# Binder substitutions against a Halobacteriales nucleotidyltransferase domain

This site on a polymerase beta nucleotidyltransferase domain-containing protein from Halobacteriales posed a mixed chemical problem. A cluster of aspartates lay beside a hydrophobic helix face, with arginines scattered around both, so one small binder had to suit charged and nonpolar surfaces at once. All structures here were modeled, and every effect on binding is a prediction drawn from them.

Target sequence: MRSRTEISGVDVDAIHRILESAPVTVGVIFGSVSRGDDHERSDVDLAVAYEEGLSAAERTRERLSLIERLSVRLGTDSIDVTGIRDLPPEPHQSIRNNGVVVYGSFAEAEALLDSAESTRTKEQTIEAFDDILGDIRRVV

Starting binder: FREELAREFYEEVSRLLSRRVSKRTARQFARRFYRHFLYLINNGDSSDDDIYETFRYIIRRFRRILA

This is the structural model for those sequences.
């Protein structure tokens, strides 16, 4: 991971300011390394860590609020915000290798990645689907 | 087979959610499903039949939530 003041086509300062006003402790841009989707354009992927004490419902609301604020501020719908802990293992390696810390401490971001699982079983993947379904039930 | 199934999964989730939430919100949930589905496809020992049954299981549960 590294810190940068600019990334081509991305207003890092605007992202930093929005994250500064949100209940997150870390923000890392990633995803420029790989596109596994043949029908998608390149997105700016932002991984965040939430402050301790937020409920699952609060984290979902904050994620959706961040997505809306960032999309409006940057003038694009090609921004995705995901919790670092919500990502499957493959993106964690992308973050380690090519992630850009735009908010928070480099040390905290690295610690979160170090605590993450390196692989998942089918059962763990199904649990991730169930977690997403739970989040959807909270907002519909 | 698998890439097409992943695209169908994304589109169906996005389409169904768009009836309840904004398109932006629907896309964001659809992308979360898509990331985990791609991981299952690329990093598991699951057969094509297992992948398809997982797809159907999740869509079925999703439809119940929205029903």
């Amino acid at each position: 991971m590294r810190s940068r003041t600019e990334i081509s086509g991305v207003d890092v300062d605007a992202i930093h300011r929005i994250l500064e006003s949100a209940p997150v402790t870390v923000g890392v841009i990633f995803g420029s390394v790989s596109r596994g989707d043949d029908h998608e354009r390149s997105d700016v992927d932002l991984a965040v860590a939430y402050e301790e004490g937020l409920s699952a419902a609060e984290r979902t609301r904050e994620r959706l609020s961040l997505i809306e604020r960032l999309s409006v501020r940057l003038g694009t719908d090609s921004i995705d915000v995901t919790g670092i802990r919500d990502l499957p293992p493959e993106p964690h390696q992308s973050i380690r290798n090519n992630g850009v810390v735009v908010y928070g401490s480099f040390a905290e971001a690295e610690a979160l990645l170090d605590s993450a699982e390196s692989t998942r079983t089918k059962e763990q993947t199904i649990e991730a689907f169930d977690d997403i379904l739970g989040d959807i039930r909270r907002v519909v | 087979f698998r890439e097409e199934l992943a695209r169908e999964f994304y589109e169906e989730v996005s389409r169904l959610l768009s009836r309840r939430v904004s398109k932006r919100t629907a896309r964001q949930f659809a992308r979360r499903f898509y990331r985990h589905f791609l991981y299952l496809i690329n990093n598991g020992d699951s057969s094509d039949d297992d992948i398809y049954e997982t797809f159907r299981y999740i869509i079925r549960r999703f439809r119940r939530i929205l029903a």

The binder had 67 residues in three helices, with helix 2 supplying most of the contacts. Each mutant was made from, and compared with, the best design so far, called the template.

Mutant 1. R27K replaced an arginine in binder helix 2 that hydrogen-bonded to the backbone of the target's Asp77. The mutant scored level with the template and was not kept. Lys27 only grazed the target's Asp77 and Ser78, while binder Arg24 gained a salt bridge to target Glu68. The hydrogen bond seemed dispensable, at least with the positive charge preserved.

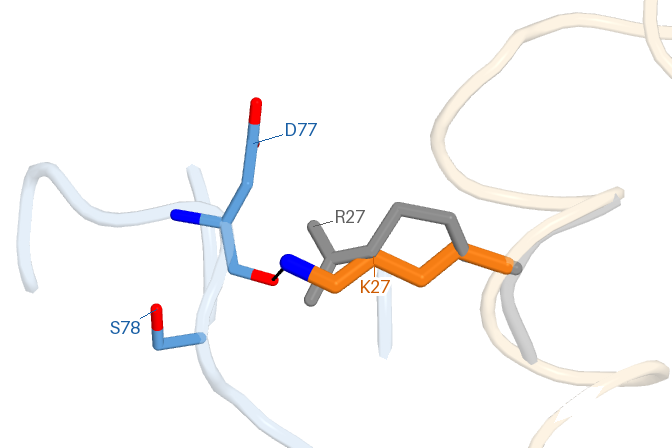
R27K near target Asp77 and Ser78, with the old side chain gray, the new one orange and target residues blue. Here and below, any dashes link polar atoms that lie close in one sampled model; the text follows the consensus of the predictions, so the two can differ.

Mutant 2. F33D and D50Y were made together. Binder Phe33, in helix 2, lay against the target's Phe129, Ile132, Leu133 and Ile136, while Asp50, in helix 3, brushed target Lys122. Computed binding went down sharply, and no reliable pose emerged. Burying a carboxylate in that hydrophobic face was the likelier cause, although D50Y could have contributed.

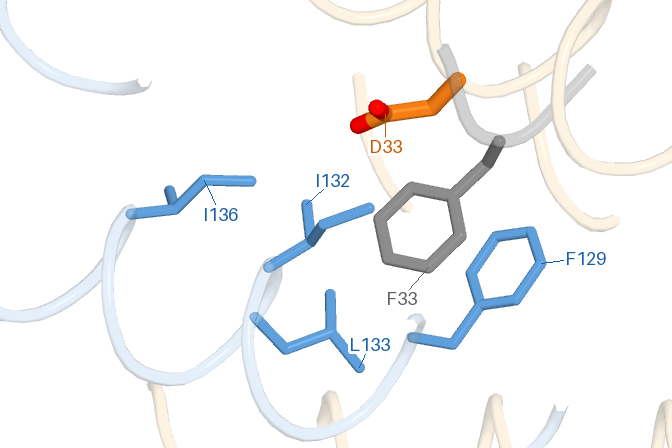
F33D with target Phe129, Ile132, Leu133 and Ile136.

Mutant 3. R20E changed a helix 1 residue resting on the target's Val140. R32W changed a helix 2 arginine that touched target Ile132, paired with Asp135 and sat against the like-charged Arg63. The pair was predicted to destabilize the complex. Glu20 formed a salt bridge with target Arg137, and Trp32 met target Phe129 and Ile132 and hydrogen-bonded to the Asp86 backbone. Binder Phe29, however, shifted from target Asp135 and Val139 toward Ile132. The bulky indole may have disturbed its neighbors, but neither substitution was tested alone.

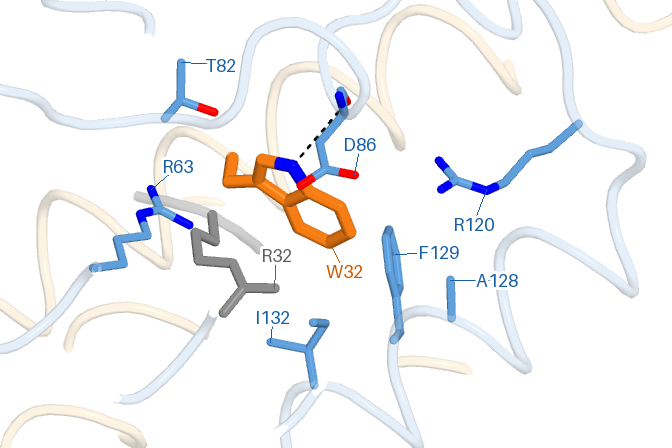
R32W among target residues including Arg63, Asp86, Phe129 and Ile132.

Mutant 4. R31Q and Y39I both fell in helix 2. Binder Arg31 formed salt bridges with the target's Asp43, Asp45 and Asp80, and Tyr39 lay against target Pro88, Pro89 and Arg120, hydrogen-bonding to the Arg120 backbone. This mutant scored far below the template and could not be placed with confidence. Glutamine cannot balance an acidic cluster, and isoleucine lacks tyrosine's ring and hydroxyl, so either loss might have been responsible.

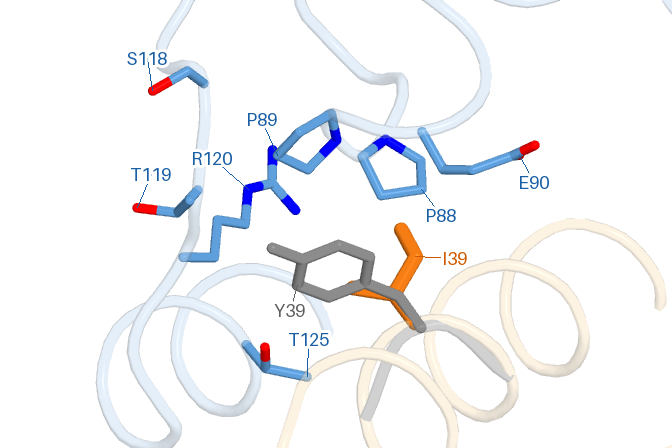
Y39I laid onto the template's pose, near target Pro88, Pro89 and Arg120.

Mutant 5. E11S altered a helix 1 residue with no steady target contact, and R27H replaced the arginine bonded to the backbone of target Asp77. Computed binding fell steeply, leaving no dependable pose. Unlike lysine, histidine is mostly uncharged, which suggested that binder position 27 supplied useful charge near the aspartates. An effect of E11S on the binder's own helix could not be excluded.

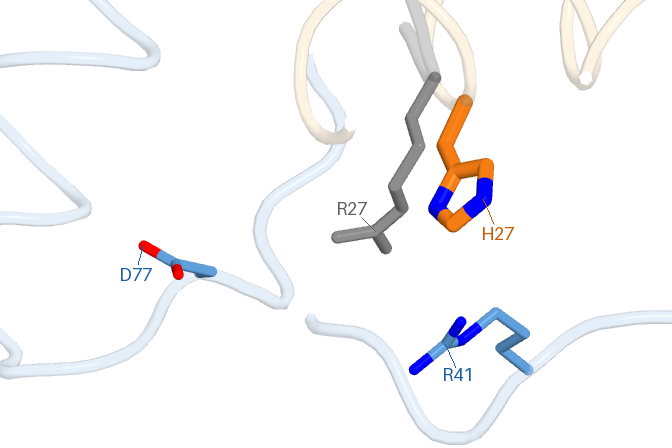
R27H with target Arg41 and Asp77.

Mutant 6. F33P replaced the binder ring on the target's hydrophobic face, and D50E lengthened the side chain that skimmed target Lys122. Computed binding was essentially unchanged, and the template stayed. Pro33 still touched target Phe129 and Ile132, and Glu50 remained marginal. Elsewhere, binder Val21 and Phe29 reached target Val140, while Leu17 and Arg24 lost some packing. A small nonpolar residue apparently sufficed at position 33, though proline can distort a real helix and this tolerance deserved caution.

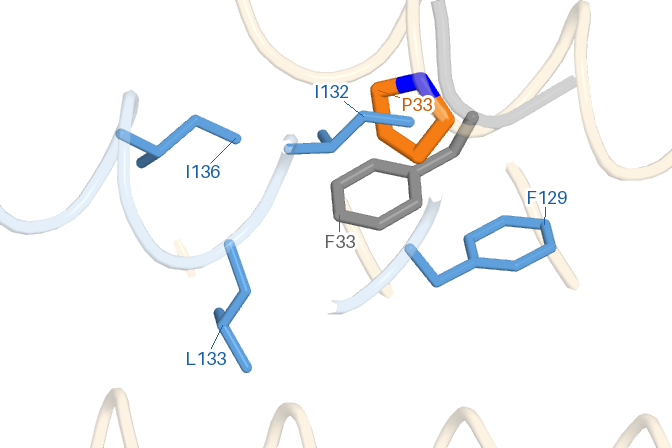
F33P beside target Phe129, Ile132, Leu133 and Ile136.

Mutant 7. F62Y added a hydroxyl to a helix 3 ring that contacted the target's Leu133 and Ile136. The substitution was predicted to destabilize the complex. Tyr62 kept both partners, and binder Leu40 moved from target Thr125 to Lys122. These contacts offered no clear explanation, but a hydroxyl in nonpolar surroundings may have paid a desolvation cost.

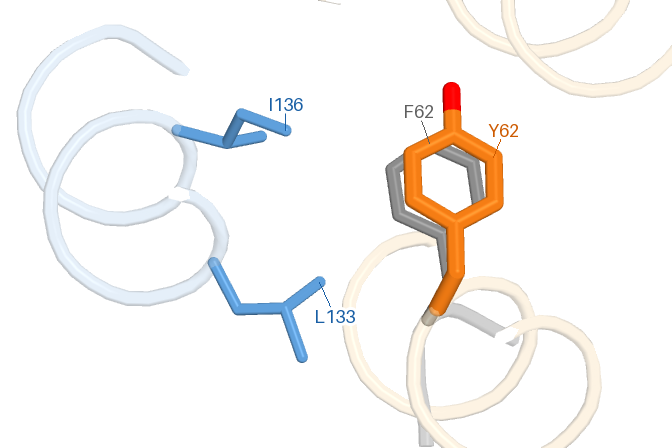
F62Y against target Leu133 and Ile136.

Mutant 8. F33I, made alone, exchanged the binder ring touching target Phe129, Ile132, Leu133 and Ile136 for a branched aliphatic group. It scored about the same as the template and was set aside. Ile33 reached only Phe129 and Ile132, as proline had. Nonpolar character therefore seemed to matter more here than full coverage of the patch.

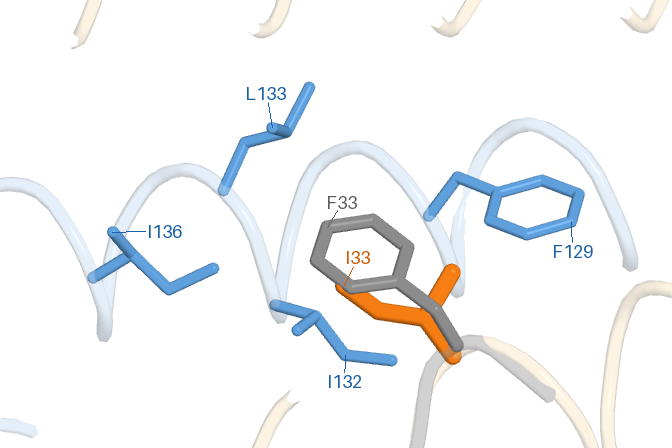
F33I with target Phe129, Ile132, Leu133 and Ile136.

Mutant 9. R32Q and L38R were combined in helix 2. Binder Arg32 touched target Ile132 and paired with Asp135 but crowded Arg63, while Leu38 had no steady target partner. Computed binding went up, and both substitutions entered the template. Gln32 gave up the salt bridge, kept Ile132 and hydrogen-bonded to Arg63, and binder Gln28 gained a hydrogen bond to the backbone of target Val81. Turning a repulsion into a hydrogen bond, without tryptophan's bulk, plausibly helped. Arg38 made no lasting contact, but it preserved the binder's net charge and may have shared the credit.

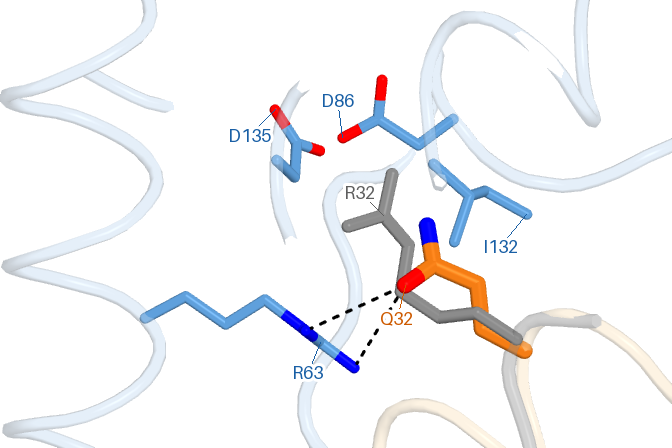
R32Q with target Arg63, Asp86, Ile132 and Asp135.

Mutant 10. Y39V replaced the binder tyrosine lying on target Pro88, Pro89 and Arg120, and I65Y replaced a helix 3 residue touching target Leu133 and Arg137. The pair was predicted to destabilize the complex severely, and no credible pose was found. Both mutants with a small branched residue at position 39 had now fared this way, which pointed to the tyrosine, although each carried a second substitution at the interface.

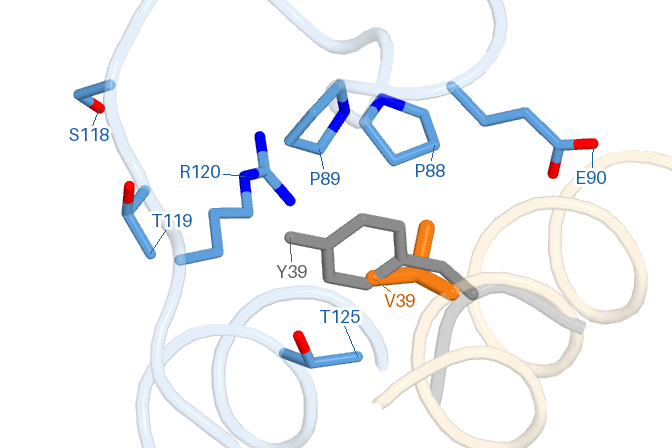
Y39V near target Pro88, Pro89 and Arg120.

Mutant 11. S46L changed a binder loop residue at the fringe of target Lys122, and L66E changed a helix 3 residue in slight contact with target Val140. The mutant scored below the template. Leu46 settled against Lys122, whereas Glu66 had no steady partner. Such small contact changes did not explain the drop, though added negative charge may have been unfavorable against this acidic target.

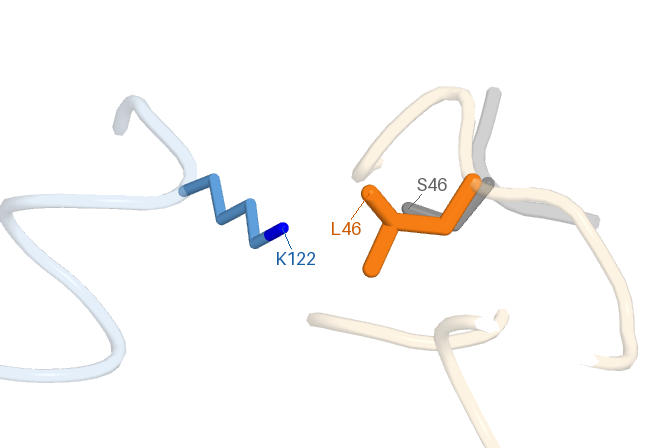
S46L beside target Lys122.

Mutant 12. R20D replaced the binder arginine on target Val140, and F33I again replaced the ring on the hydrophobic face. Computed binding went down. Asp20 still touched Val140, Ile33 met target Phe129 and Ile132, and binder Arg27 gained a salt bridge to target Asp43. Since F33I alone had been neutral on the earlier template, R20D was the likelier cause. Mutant 3 had also reversed the charge at this position and scored lower.

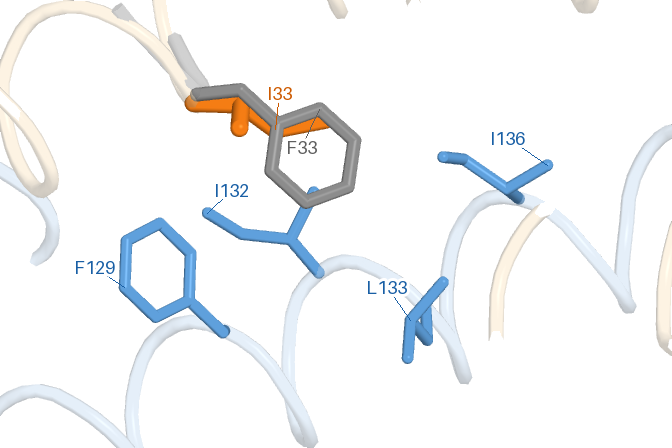
F33I against target Phe129, Ile132, Leu133 and Ile136.

Mutant 13. R27E reversed the charge of a binder residue that, in this template, formed a salt bridge with target Asp77. It scored far below the template, with no trustworthy pose. This single substitution isolated the position, and repulsion from the target's aspartates was the probable reason. That reading fitted the lysine and histidine results as well.

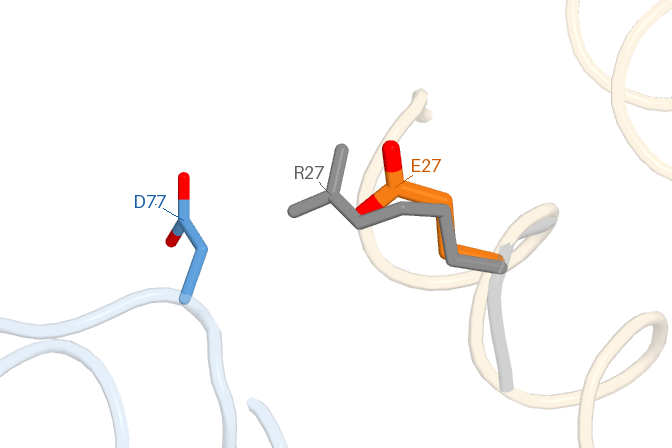
R27E laid onto the template's pose, next to target Asp77.

Mutant 14. F9Y changed a helix 1 residue that by then had no steady target contact, and T25I changed a helix 2 residue touching target Leu64. The pair was predicted to stabilize the complex, and both were carried forward. Ile25 lay against Leu64 and also reached target Ile67, while Tyr9 made no regular contact. A better hydrophobic match at position 25 was the simplest explanation, but it was not tested separately.

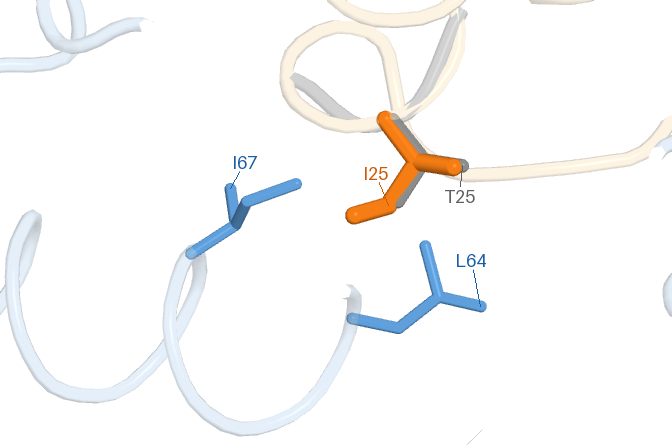
T25I with target Leu64 and Ile67.

Mutant 15. E11R reversed the charge of a helix 1 residue that had no stable partner on the target. Computed binding held steady, and the substitution was not retained. Arg11 likewise found no partner, although binder Thr54 came against target Lys122. Extra positive charge apparently offered little this far from the interface.

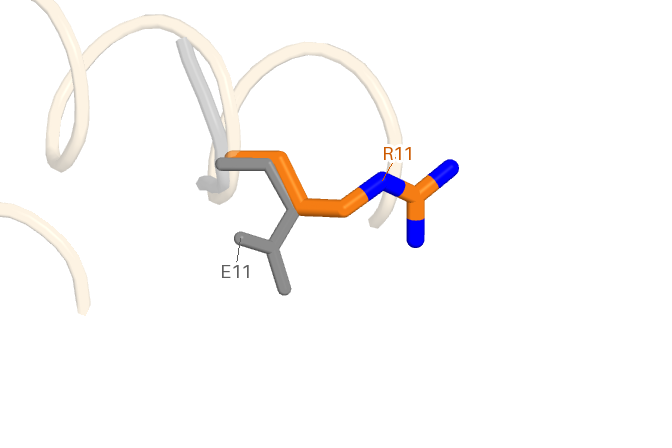
E11R, with no target residue close enough to be drawn.

Mutant 16. R27K was paired with L40Y in helix 2. Binder Arg27 only grazed target Asp77 in this template, and Leu40 rested on target Thr125. The mutant scored on a par with the template, which remained in place. Lys27 had no steady contact, and Tyr40 simply kept Thr125. The charge at position 27 seemed able to act without a fixed partner, and the larger ring at position 40 found nothing new.

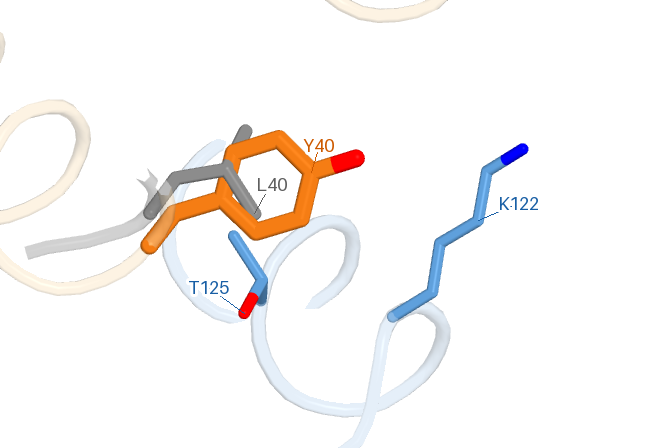
L40Y near target Lys122 and Thr125.

Mutant 17. Q28S shortened a helix 2 residue that touched target Ile67 and Asp80 and hydrogen-bonded to the backbones of target Ile79 and Val81. Computed binding rose, and the substitution was kept. Ser28 hydrogen-bonded instead to target Arg63 and Asp80. Binder Arg24 gained packing against target Asp77 and Phe29 against Leu64, while Ile25 lost Ile67. The smaller side chain may have let the helix seat better while linking two oppositely charged target residues.

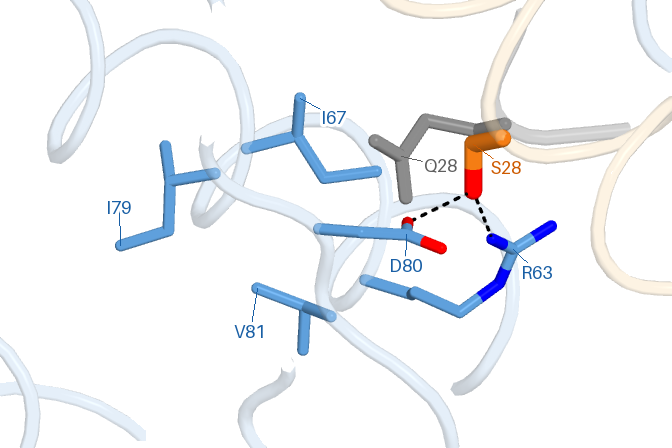
Q28S among target Arg63, Ile67, Ile79, Asp80 and Val81.

Mutant 17 was the best design overall, carrying F9Y, T25I, Q28S, R32Q and L38R. It scored far above the starting binder, and its interface was modeled with confidence.

Final binder: FREELAREYYEEVSRLLSRRVSKRIARSFARQFYRHFRYLINNGDSSDDDIYETFRYIIRRFRRILA

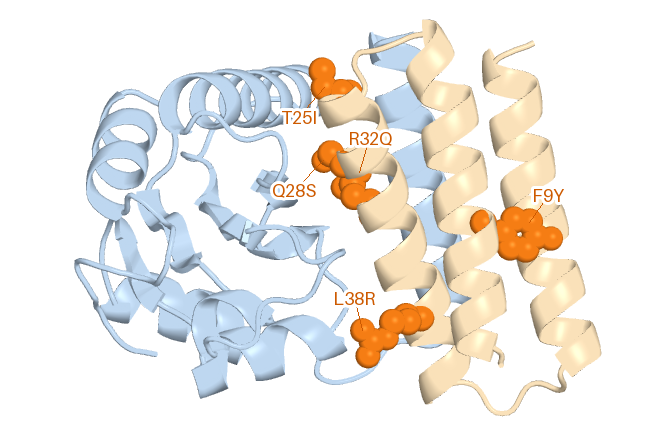
The final complex, with the target pale blue, the binder pale orange and side chains that differ from the start shown as orange spheres.

The predictions favored positive charge along the side of helix 2 facing the target's acids. Binder Arg24, Arg27, Arg31 and Arg35 together engaged target Asp43, Asp45, Glu68, Asp77 and Asp80. The evidence was firmest at position 27, where lysine served as well as arginine, while Arg24 and Arg35 were never varied. Beside target Arg63, the predictions favored neutral hydrogen-bonding residues, serine at binder position 28 and probably glutamine at 32.

The target's hydrophobic face, from Phe129 to Val140, was covered by binder Leu17, Phe29, Phe33, Phe37, Ile58, Phe62 and Ile65. Position 33 tolerated smaller nonpolar residues, and position 62 preferred phenylalanine to tyrosine. Isoleucine at binder position 25 appeared to suit target Leu64, and Tyr39 seemed worth keeping against target Pro88, Pro89 and Arg120. The predictions argued most clearly against an acid at binder position 27 and a hydroxyl on the ring at 62. On the weaker evidence of paired substitutions, they also disfavored acids at 20, 33 and 66, loss of charge at 27 or 31, tryptophan at 32 and small branched residues at 39.